# Recognition of a carrier protein surface by a two-helix binder face

## The target and its site

The target was the phosphopantetheine attachment protein from *Paenibacillus elgii*, a small carrier protein; the sequence used may be one domain of it. Proteins of this family carry a phosphopantetheine arm on a conserved serine.

Target sequence: MLEERKDIRDSVLQILKEIISVDDAINRDDFLGEHGLDSIKAVSLIVSLEEHFDITFDDGELLFENFSSINNIQEMINKKFEDKSF

The site combined two kinds of surface. Ile40, Val43, Ile46 and Val47 gave it a greasy helical strip, extended by Leu62, Leu63 and Phe64, while Glu50, Glu51 and Asp59 supplied negative charge. The binder was a 78-residue minibinder that met this surface with its helices 1 and 3.

Starting binder: SSERERRREARDIVIDFAYRALDKVREGKEEGNAEEVIEEFVEEVREELERRLPGDDRLVERFTRLFRVLLRQVAAAQ

Folding the sequences together gives this model.
């Protein structure tokens, strides 16, 4: 559980580094909008997450607030992995 | 794969149209007609998605909705 969440966090951070200016010191609850994530870059983020984790977010999940922190992104991804397990 | 390539093309189309729309959506917000401007661009992007991805109605619908959400968030920002 903790190791899986750390692996997801590390992958999310690497994807974010390709899109906005963040480094390893960023806190999981920091607001990514203050680090350069806007609505347009969120499209790139969403598509990159879906490709990397082999998941598809539901249309109702495509809200900017769901991708506004590393913690929010991790919870979205965790939910998709739980759904796959069932 | 073919599906992965279609998703990437849809992404690129949405991003391109979003950059074209930014200034006009912000102007529409100031003039009180942002929703009309948004829907005009939504129709344009949907037509382009349909043209480039014929027969892929689910993907077209998904990315059209993503584009609309994107522009509404632009209109809501300061």
């Amino acid at each position: 559980m903790l190791e899986e969440r750390k692996d997801i966090r590390d992958s999310v951070l690497q994807i974010l580094k390709e899109i906005i200016s963040v480094d390893d010191a960023i806190n999981r609850d920091d607001f990514l909008g203050e680090h350069g994530l806007d609505s347009i870059k969120a499209v790139s983020l969403i598509v990159s997450l879906e490709e990397h984790f082999d998941i598809t977010f539901d249309d109702g999940e495509l809200l900017f607030e769901n991708f506004s922190s590393i913690n929010n992104i991790q919870e979205m991804i965790n939910k998709k992995f739980e759904d796959k397990s069932f | 794969s073919s599906e992965r390539e279609r998703r990437r093309e849809a992404r690129d189309i949405v991003i391109d149209f979003a950059y074209r729309a930014l200034d006009k959506v912000r102007e529409g917000k100031e003039e009180g007609n942002a929703e009309e401007v948004i829907e005009e661009f939504v129709e344009e992007v949907r037509e382009e998605l349909e043209r480039r991805l014929p027969g892929d109605d689910r993907l077209v619908e998904r990315f059209t909705r993503l584009f609309r959400v994107l522009l509404r968030q632009v209109a809501a920002a300061q």

In the starting model, the binder's Ile15, Ala18, Tyr19 and Leu22 lay against the target's Ile40, and its Phe63 covered Val47. Its Arg8 paired with Glu51, Arg62 with Glu50 and Asp59, and Arg65 with Asp59. All structures and outcomes here were computed, not measured: each verdict on binding came from how a structure prediction model judged the interface. Each design was compared with the template, the best design up to that point.

## The greasy strip and its acidic rim

The first design carried I15V on helix 1 with R62S and L66F on helix 3. Its predicted binding strength seemed lower than the template's, so the starting binder remained the template. Ile15 had touched the target's Ile40 and Val43, Leu66 had touched Val43, and Arg62 had paired with Glu50 and Asp59 while hydrogen bonding to the backbone of Phe57. The model did not place the three new side chains reliably. Serine's lack of charge probably cost the pairing with the acids, but the shares of the three substitutions could not be separated.

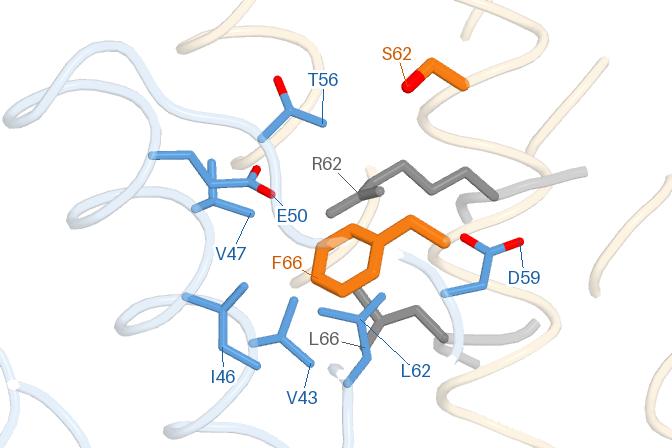
Close-up of L66F and R62S near the target's Val43, Val47, Glu50 and Asp59, with the old side chains in gray, the new ones in orange and the target's residues in blue. Only one of the repeated predictions is pictured each time, with dashes for its possible hydrogen bonds; the text follows the consensus of the predictions, so the two can differ.

The next design combined R7K on helix 1 with R62K and V69N on helix 3. Together, these substitutions within the binding region were predicted to favor binding to the target, and all three entered the template. Arg7 had made no steady contact, whereas Lys7 paired with the target's Glu50. Lys62 kept the salt bridge with Glu50 and touched Leu62, though it gave up Arg62's links to Asp59 and Phe57. Val69 had only grazed Leu62; Asn69 formed a hydrogen bond to that residue's backbone, a plausible gain from a polar side chain. The binder's Leu70 also reached Phe64.

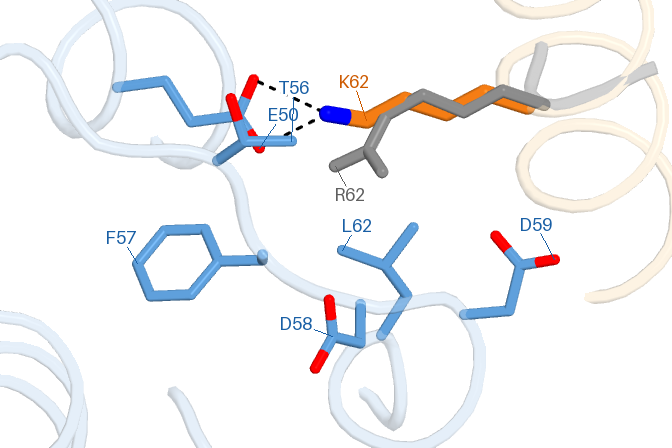
Close-up of R62K beside the target's Glu50, Phe57, Asp59 and Leu62.

Three helix 1 substitutions followed in one design: R4Q, K7T and Y19L. In our computational screen, the set was predicted to weaken binding, and the template stood. Arg4 had packed against and paired with the target's Glu51, which Gln4 scarcely met. Thr7 exchanged the salt bridge with Glu50 for contact with Val47, while Leu19 still covered Ile40 as Tyr19 had. The likeliest reason was the loss of two positive charges facing acidic residues.

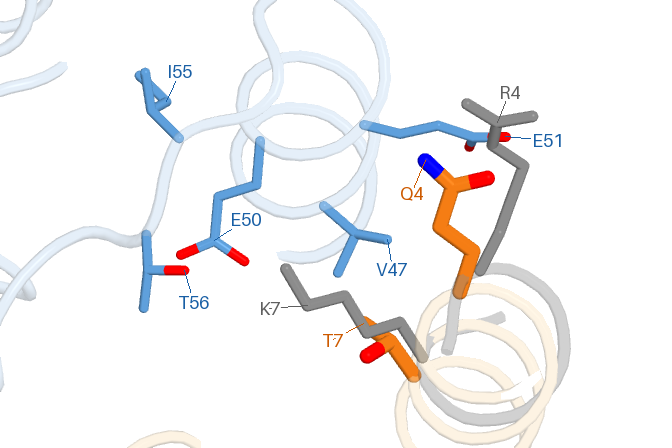
Close-up of K7T and R4Q near the target's Val47, Glu50 and Glu51.

Another design paired R8N on helix 1 with V74Q on helix 3. Binding to the target after these substitutions was predicted to be reduced, tentatively, and neither was kept. Arg8 had formed a salt bridge with the target's Glu51; Asn8 made only slight contact with Val47. Gln74 gained a hydrogen bond to Ser39, where Val74 had hardly reached, but Leu70 lost its contact with Phe64. Uncharged asparagine could not replace arginine's charge pairing, which may have outweighed the new hydrogen bond.

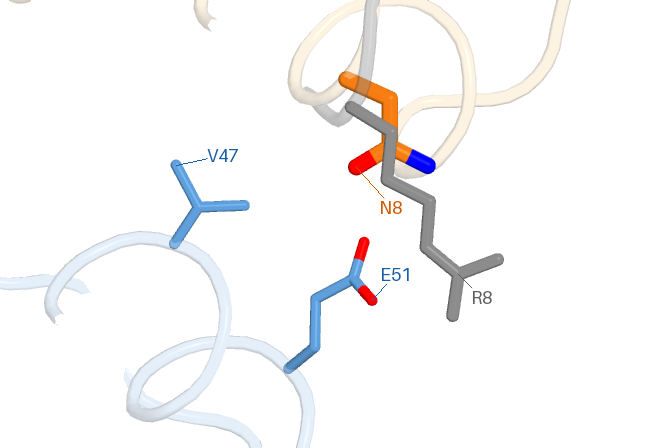
Close-up of R8N by the target's Val47 and Glu51.

## From Val43 to Asp59

The following design joined I15L on helix 1 to R65P on helix 3. Its predicted binding strength seemed far lower than the template's, and it was set aside. Leu15 kept Ile15's contacts with the target's Ile40 and Val43. Pro65, however, hardly met Asp59, which Arg65 had both packed against and paired with. Elsewhere, Arg4 lost its salt bridge with Glu51, and Leu70 its contact with Phe64. Proline is poorly suited to the middle of a helix, so a disturbed helix 3 was a reasonable suspicion.

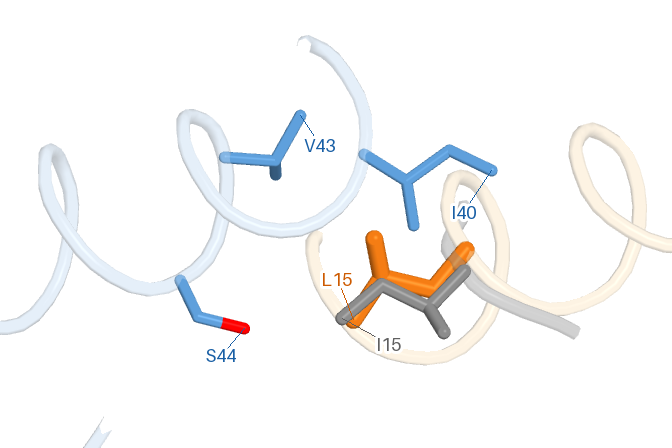
Close-up of I15L near the target's Ile40, Val43 and Ser44.

R8E and V14N on helix 1 were then tested together with L70H on helix 3. This combination within the binding region was predicted to disfavor binding strongly, leaving the template unchanged. Arg8 had paired with the target's Glu51, Val14 had packed on Val43, and Leu70 had touched Ser39, Ile40 and Phe64. None of the replacements was placed with confidence. A glutamate facing Glu51 and polar groups facing greasy residues were probably poor matches, though the design could not show which did most harm.

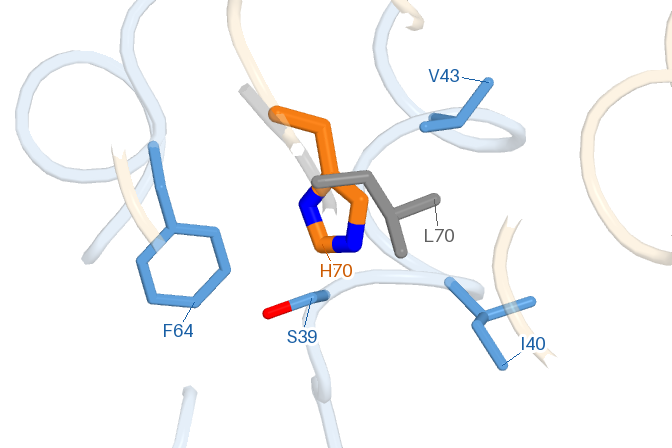
Close-up of L70H among the target's Ser39, Ile40, Val43 and Phe64.

The next design held two helix 1 substitutions, R8W and L22K. In our computational screen, the pair was predicted to weaken binding, and the template was retained. Trp8 packed on the target's Val47 and Glu51 but could not form Arg8's salt bridge with Glu51. Lys22 only skimmed Ile40, which Leu22 had covered. Two contacts appeared elsewhere, Lys7 pairing with Glu51 and Leu70 touching Val43. They apparently did not make up for the lost charge pairing and greasy contact.

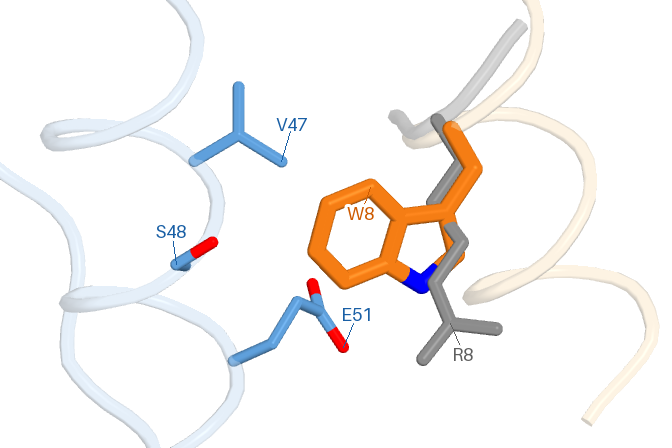
Close-up of R8W near the target's Val47, Ser48 and Glu51.

R4Y on helix 1 was next combined with K62L and R65H on helix 3. Binding after this triple change was predicted to be sharply reduced, and the template did not move. In the template, Arg4 met the target's Glu51, Lys62 met Glu50 and Leu62, and Arg65 met Asp59. The model gave no dependable placement for the three replacements. Removing so much positive charge at once from an acidic rim probably hurt, but no single position could be blamed.

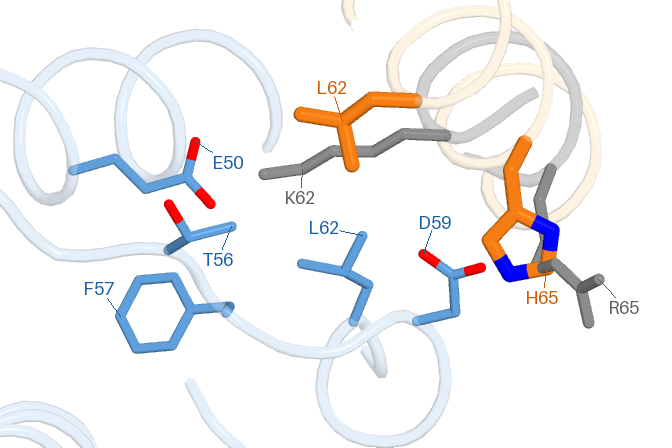
Close-up of K62L and R65H near the target's Glu50, Asp59 and Leu62.

## The Ile40 end and the start of helix 1

Two neighboring positions on helix 1 changed in the next design, through Y19H and L22V. Its predicted binding strength seemed level with the template's, and the substitutions were not carried forward. His19 still packed on the target's Ile40, as Tyr19 had. Val22 made only slight contact there, plausibly because valine is smaller than leucine. The level result suggested some tolerance for this pair.

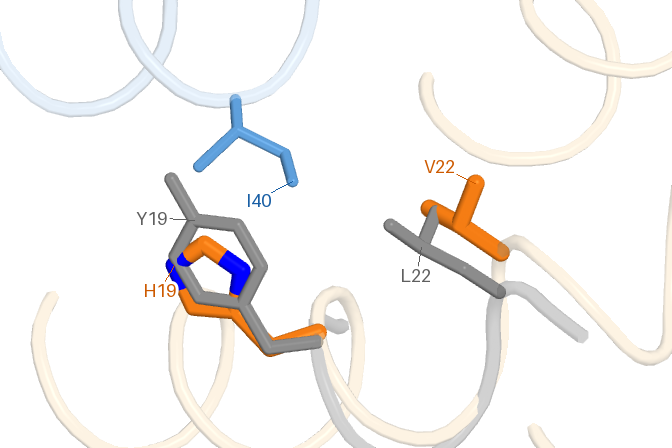
Close-up of Y19H and L22V against the target's Ile40.

R4Y returned in a design that also carried F63G on helix 3. These substitutions within the binding region were predicted to disfavor binding by a large margin, and the template stayed in place. Arg4 had packed on and paired with the target's Glu51, while Phe63 had covered Val47. Neither new residue was placed reliably. Glycine has no side chain with which to cover Val47, a likely contributor, although the effect of Tyr4 remained mixed with it.

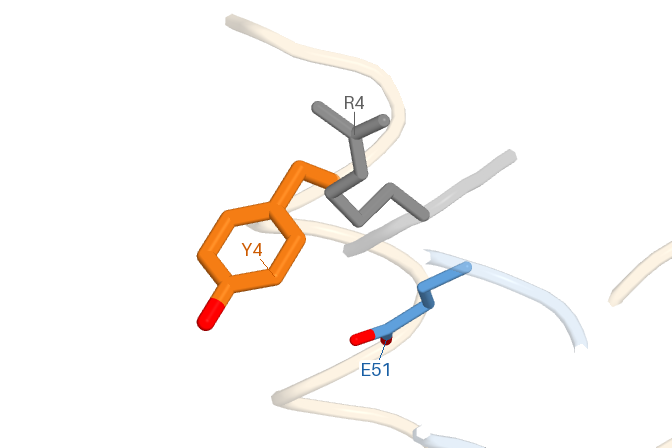
Close-up of R4Y beside the target's Glu51.

K7R on helix 1, E44A on helix 2 and L53F in a loop made up the next design. In our computational screen, the group was predicted to weaken binding, so the template was kept. Lys7 had paired with the target's Glu50; Arg7 only brushed Val47 and Glu51. Positions 44 and 53 made no steady contact before or after. Leu70 gained Val43, but Lys62 lost Leu62. Since arginine and lysine carry the same charge, charge alone did not explain the result; a poorer fit at position 7 was possible.

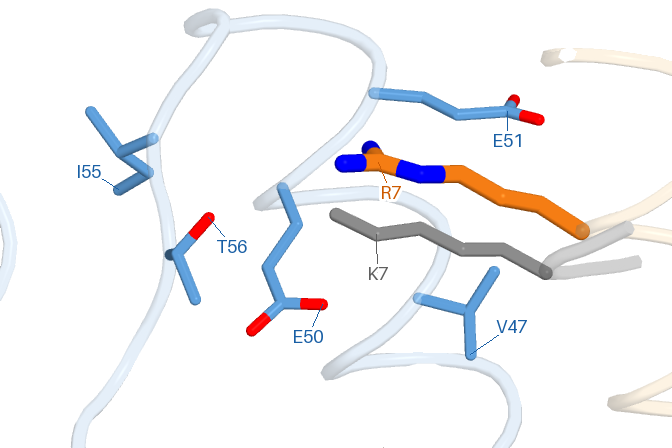
Close-up of K7R near the target's Val47, Glu50 and Glu51.

## The Asp59 corner and the middle of helix 1

A single helix 3 substitution, R65V, came next. Binding to the target was predicted to be improved, tentatively, and Val65 joined the template. Arg65 had packed on the target's Asp59 and formed a salt bridge with it; Val65 kept only the packing. The binder's Glu61 now lay close to Asp59, an unfavorable pairing of like charges, and Leu70 lost Phe64. The contacts therefore did not explain the gain, though with no other change present it could be assigned to this substitution.

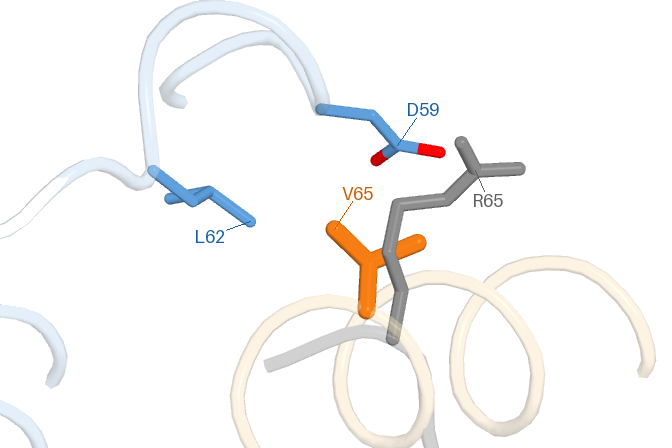
Close-up of R65V near the target's Asp59 and Leu62.

A18S on helix 1 was then joined by R58N and K62H on helix 3. Predicted binding strength for this variant seemed lower than for the template, which remained as it was. Ser18 still touched the target's Ile40, and position 58 made no steady contact in either version. His62 replaced Lys62's salt bridge with a hydrogen bond to Glu50 and still packed on Leu62. Arg11 lost Val43 and Ser44, and Gln73 lost Ser39, while Leu70 gained Val43. Histidine is mostly uncharged at neutral pH, so it was probably a weaker partner for Glu50.

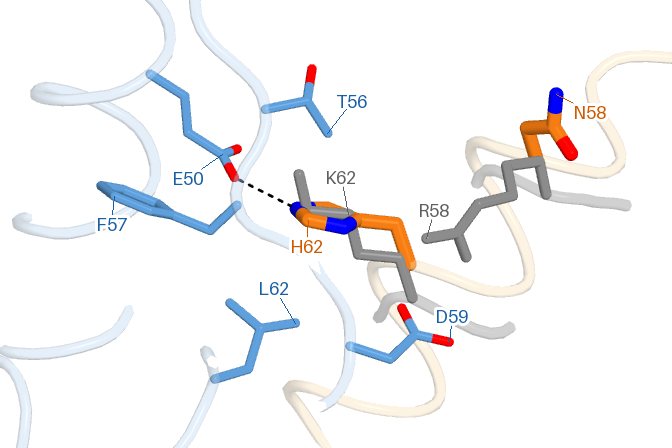
Close-up of K62H and R58N near the target's Glu50, Asp59 and Leu62.

The next design combined A18L on helix 1 with E43A on helix 2. The two were predicted to favor binding to the target, and both entered the template. Like Ala18, Leu18 packed on the target's Ile40, but with a larger greasy side chain that plausibly covered it better. Leu66 gained Ile46, Asn69 gained Leu63 and Leu70 regained Phe64, while Leu70 lost Ile40 and Gln73 lost Ser39. Position 43 made no steady contact before or after, yet its share was not isolated.

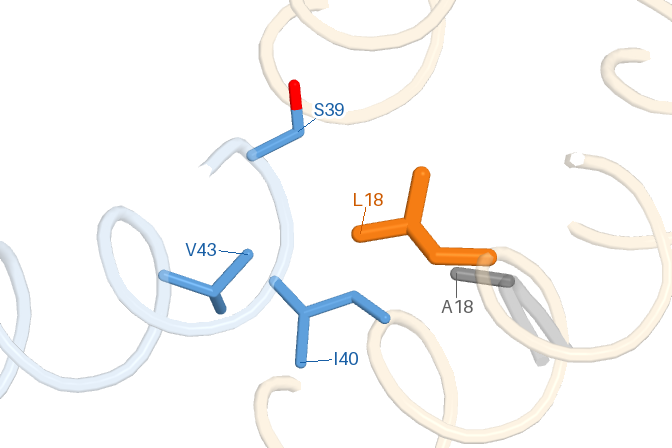
Close-up of A18L near the target's Ser39, Ile40 and Val43.

## Over Ile40 and Val47

L18Y on helix 1 was tested with V74A on helix 3. In our computational screen, this pair was predicted to weaken binding greatly, and the template was left alone. Tyr18 still packed on the target's Ile40, but Arg11, Val14 and Ile15 all lost Val43. Ala74 gave up a slight contact with Ser39. Val65 gained Leu62, Asn69 gained Phe64 and Leu70 gained Ile40. The bulkier tyrosine may have pushed its neighbors away from Val43.

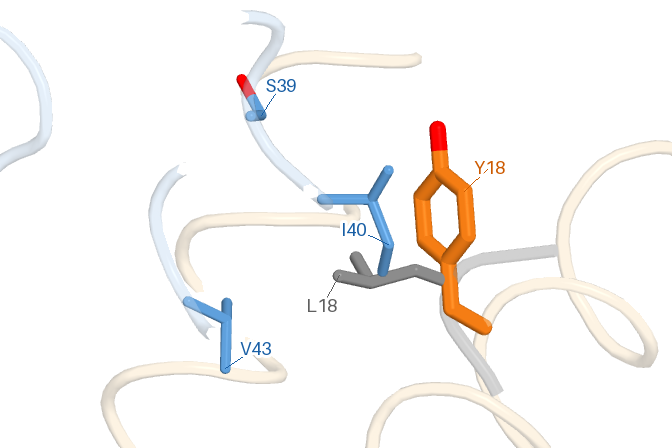
Close-up of L18Y near the target's Ser39, Ile40 and Val43.

F63Y on helix 3 was examined alone. Binding to the target after this substitution was predicted to be reduced, tentatively, and Phe63 was retained. Tyr63 still packed on the target's Val47, and Lys62 gained a hydrogen bond to the backbone of Phe57. The added hydroxyl was probably less welcome than a plain aromatic ring against greasy Val47.

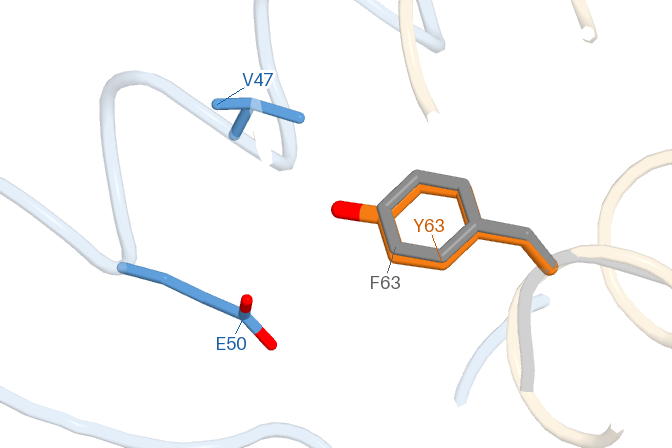
Close-up of F63Y near the target's Val47 and Glu50.

## The complete interface

The best design overall was the template containing R7K, A18L, E43A, R62K, R65V and V69N. Its binding was predicted to be far better than that of the starting binder, and its interface was modelled with confidence.

Final binder: SSERERKREARDIVIDFLYRALDKVREGKEEGNAEEVIEEFVAEVREELERRLPGDDRLVEKFTVLFRNLLRQVAAAQ

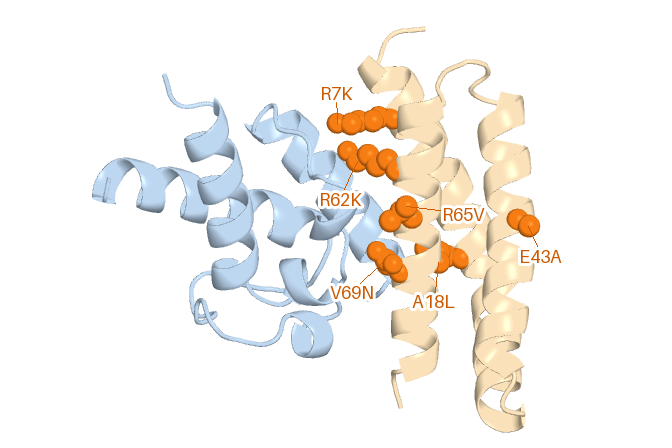
The whole final complex, with the target in pale blue, the binder in pale orange and the side chains that differ from the start as orange spheres.

## What this target wants from a binder

The predictions favored a greasy center flanked by well-placed positive charge. Over the target's Ile40 and Val43, they favored leucine at position 18, where serine and tyrosine both appeared in weaker designs. Ile15, Val14, Leu66 and Leu70 also served this surface, though their replacements were tested only in company. Over Val47, Phe63 was preferred: tyrosine alone was predicted to be worse, and glycine appeared in a much weaker pair.

Along the acidic rim, the favored residues were Arg8 facing Glu51 and lysine at positions 7 and 62 facing Glu50. Every replacement tried at position 8 came in a weaker design, as did those of Lys7 and Lys62, but always with other changes. Arg4 near Glu51 followed the same pattern. Positive charge was not favored everywhere, however: valine alone improved on arginine at position 65, beside Asp59, while proline and histidine there belonged to much weaker designs. Asn69, able to hydrogen bond to the backbone of Leu62, arrived in a favorable group.

Positions 19 and 22 seemed more forgiving, since histidine and valine together left the prediction level, but the design with Lys22 was weaker. The predictions advised against negative charge facing Glu51, polar groups against the greasy strip, and proline within helix 3, with the caveat that most of these were judged in combination.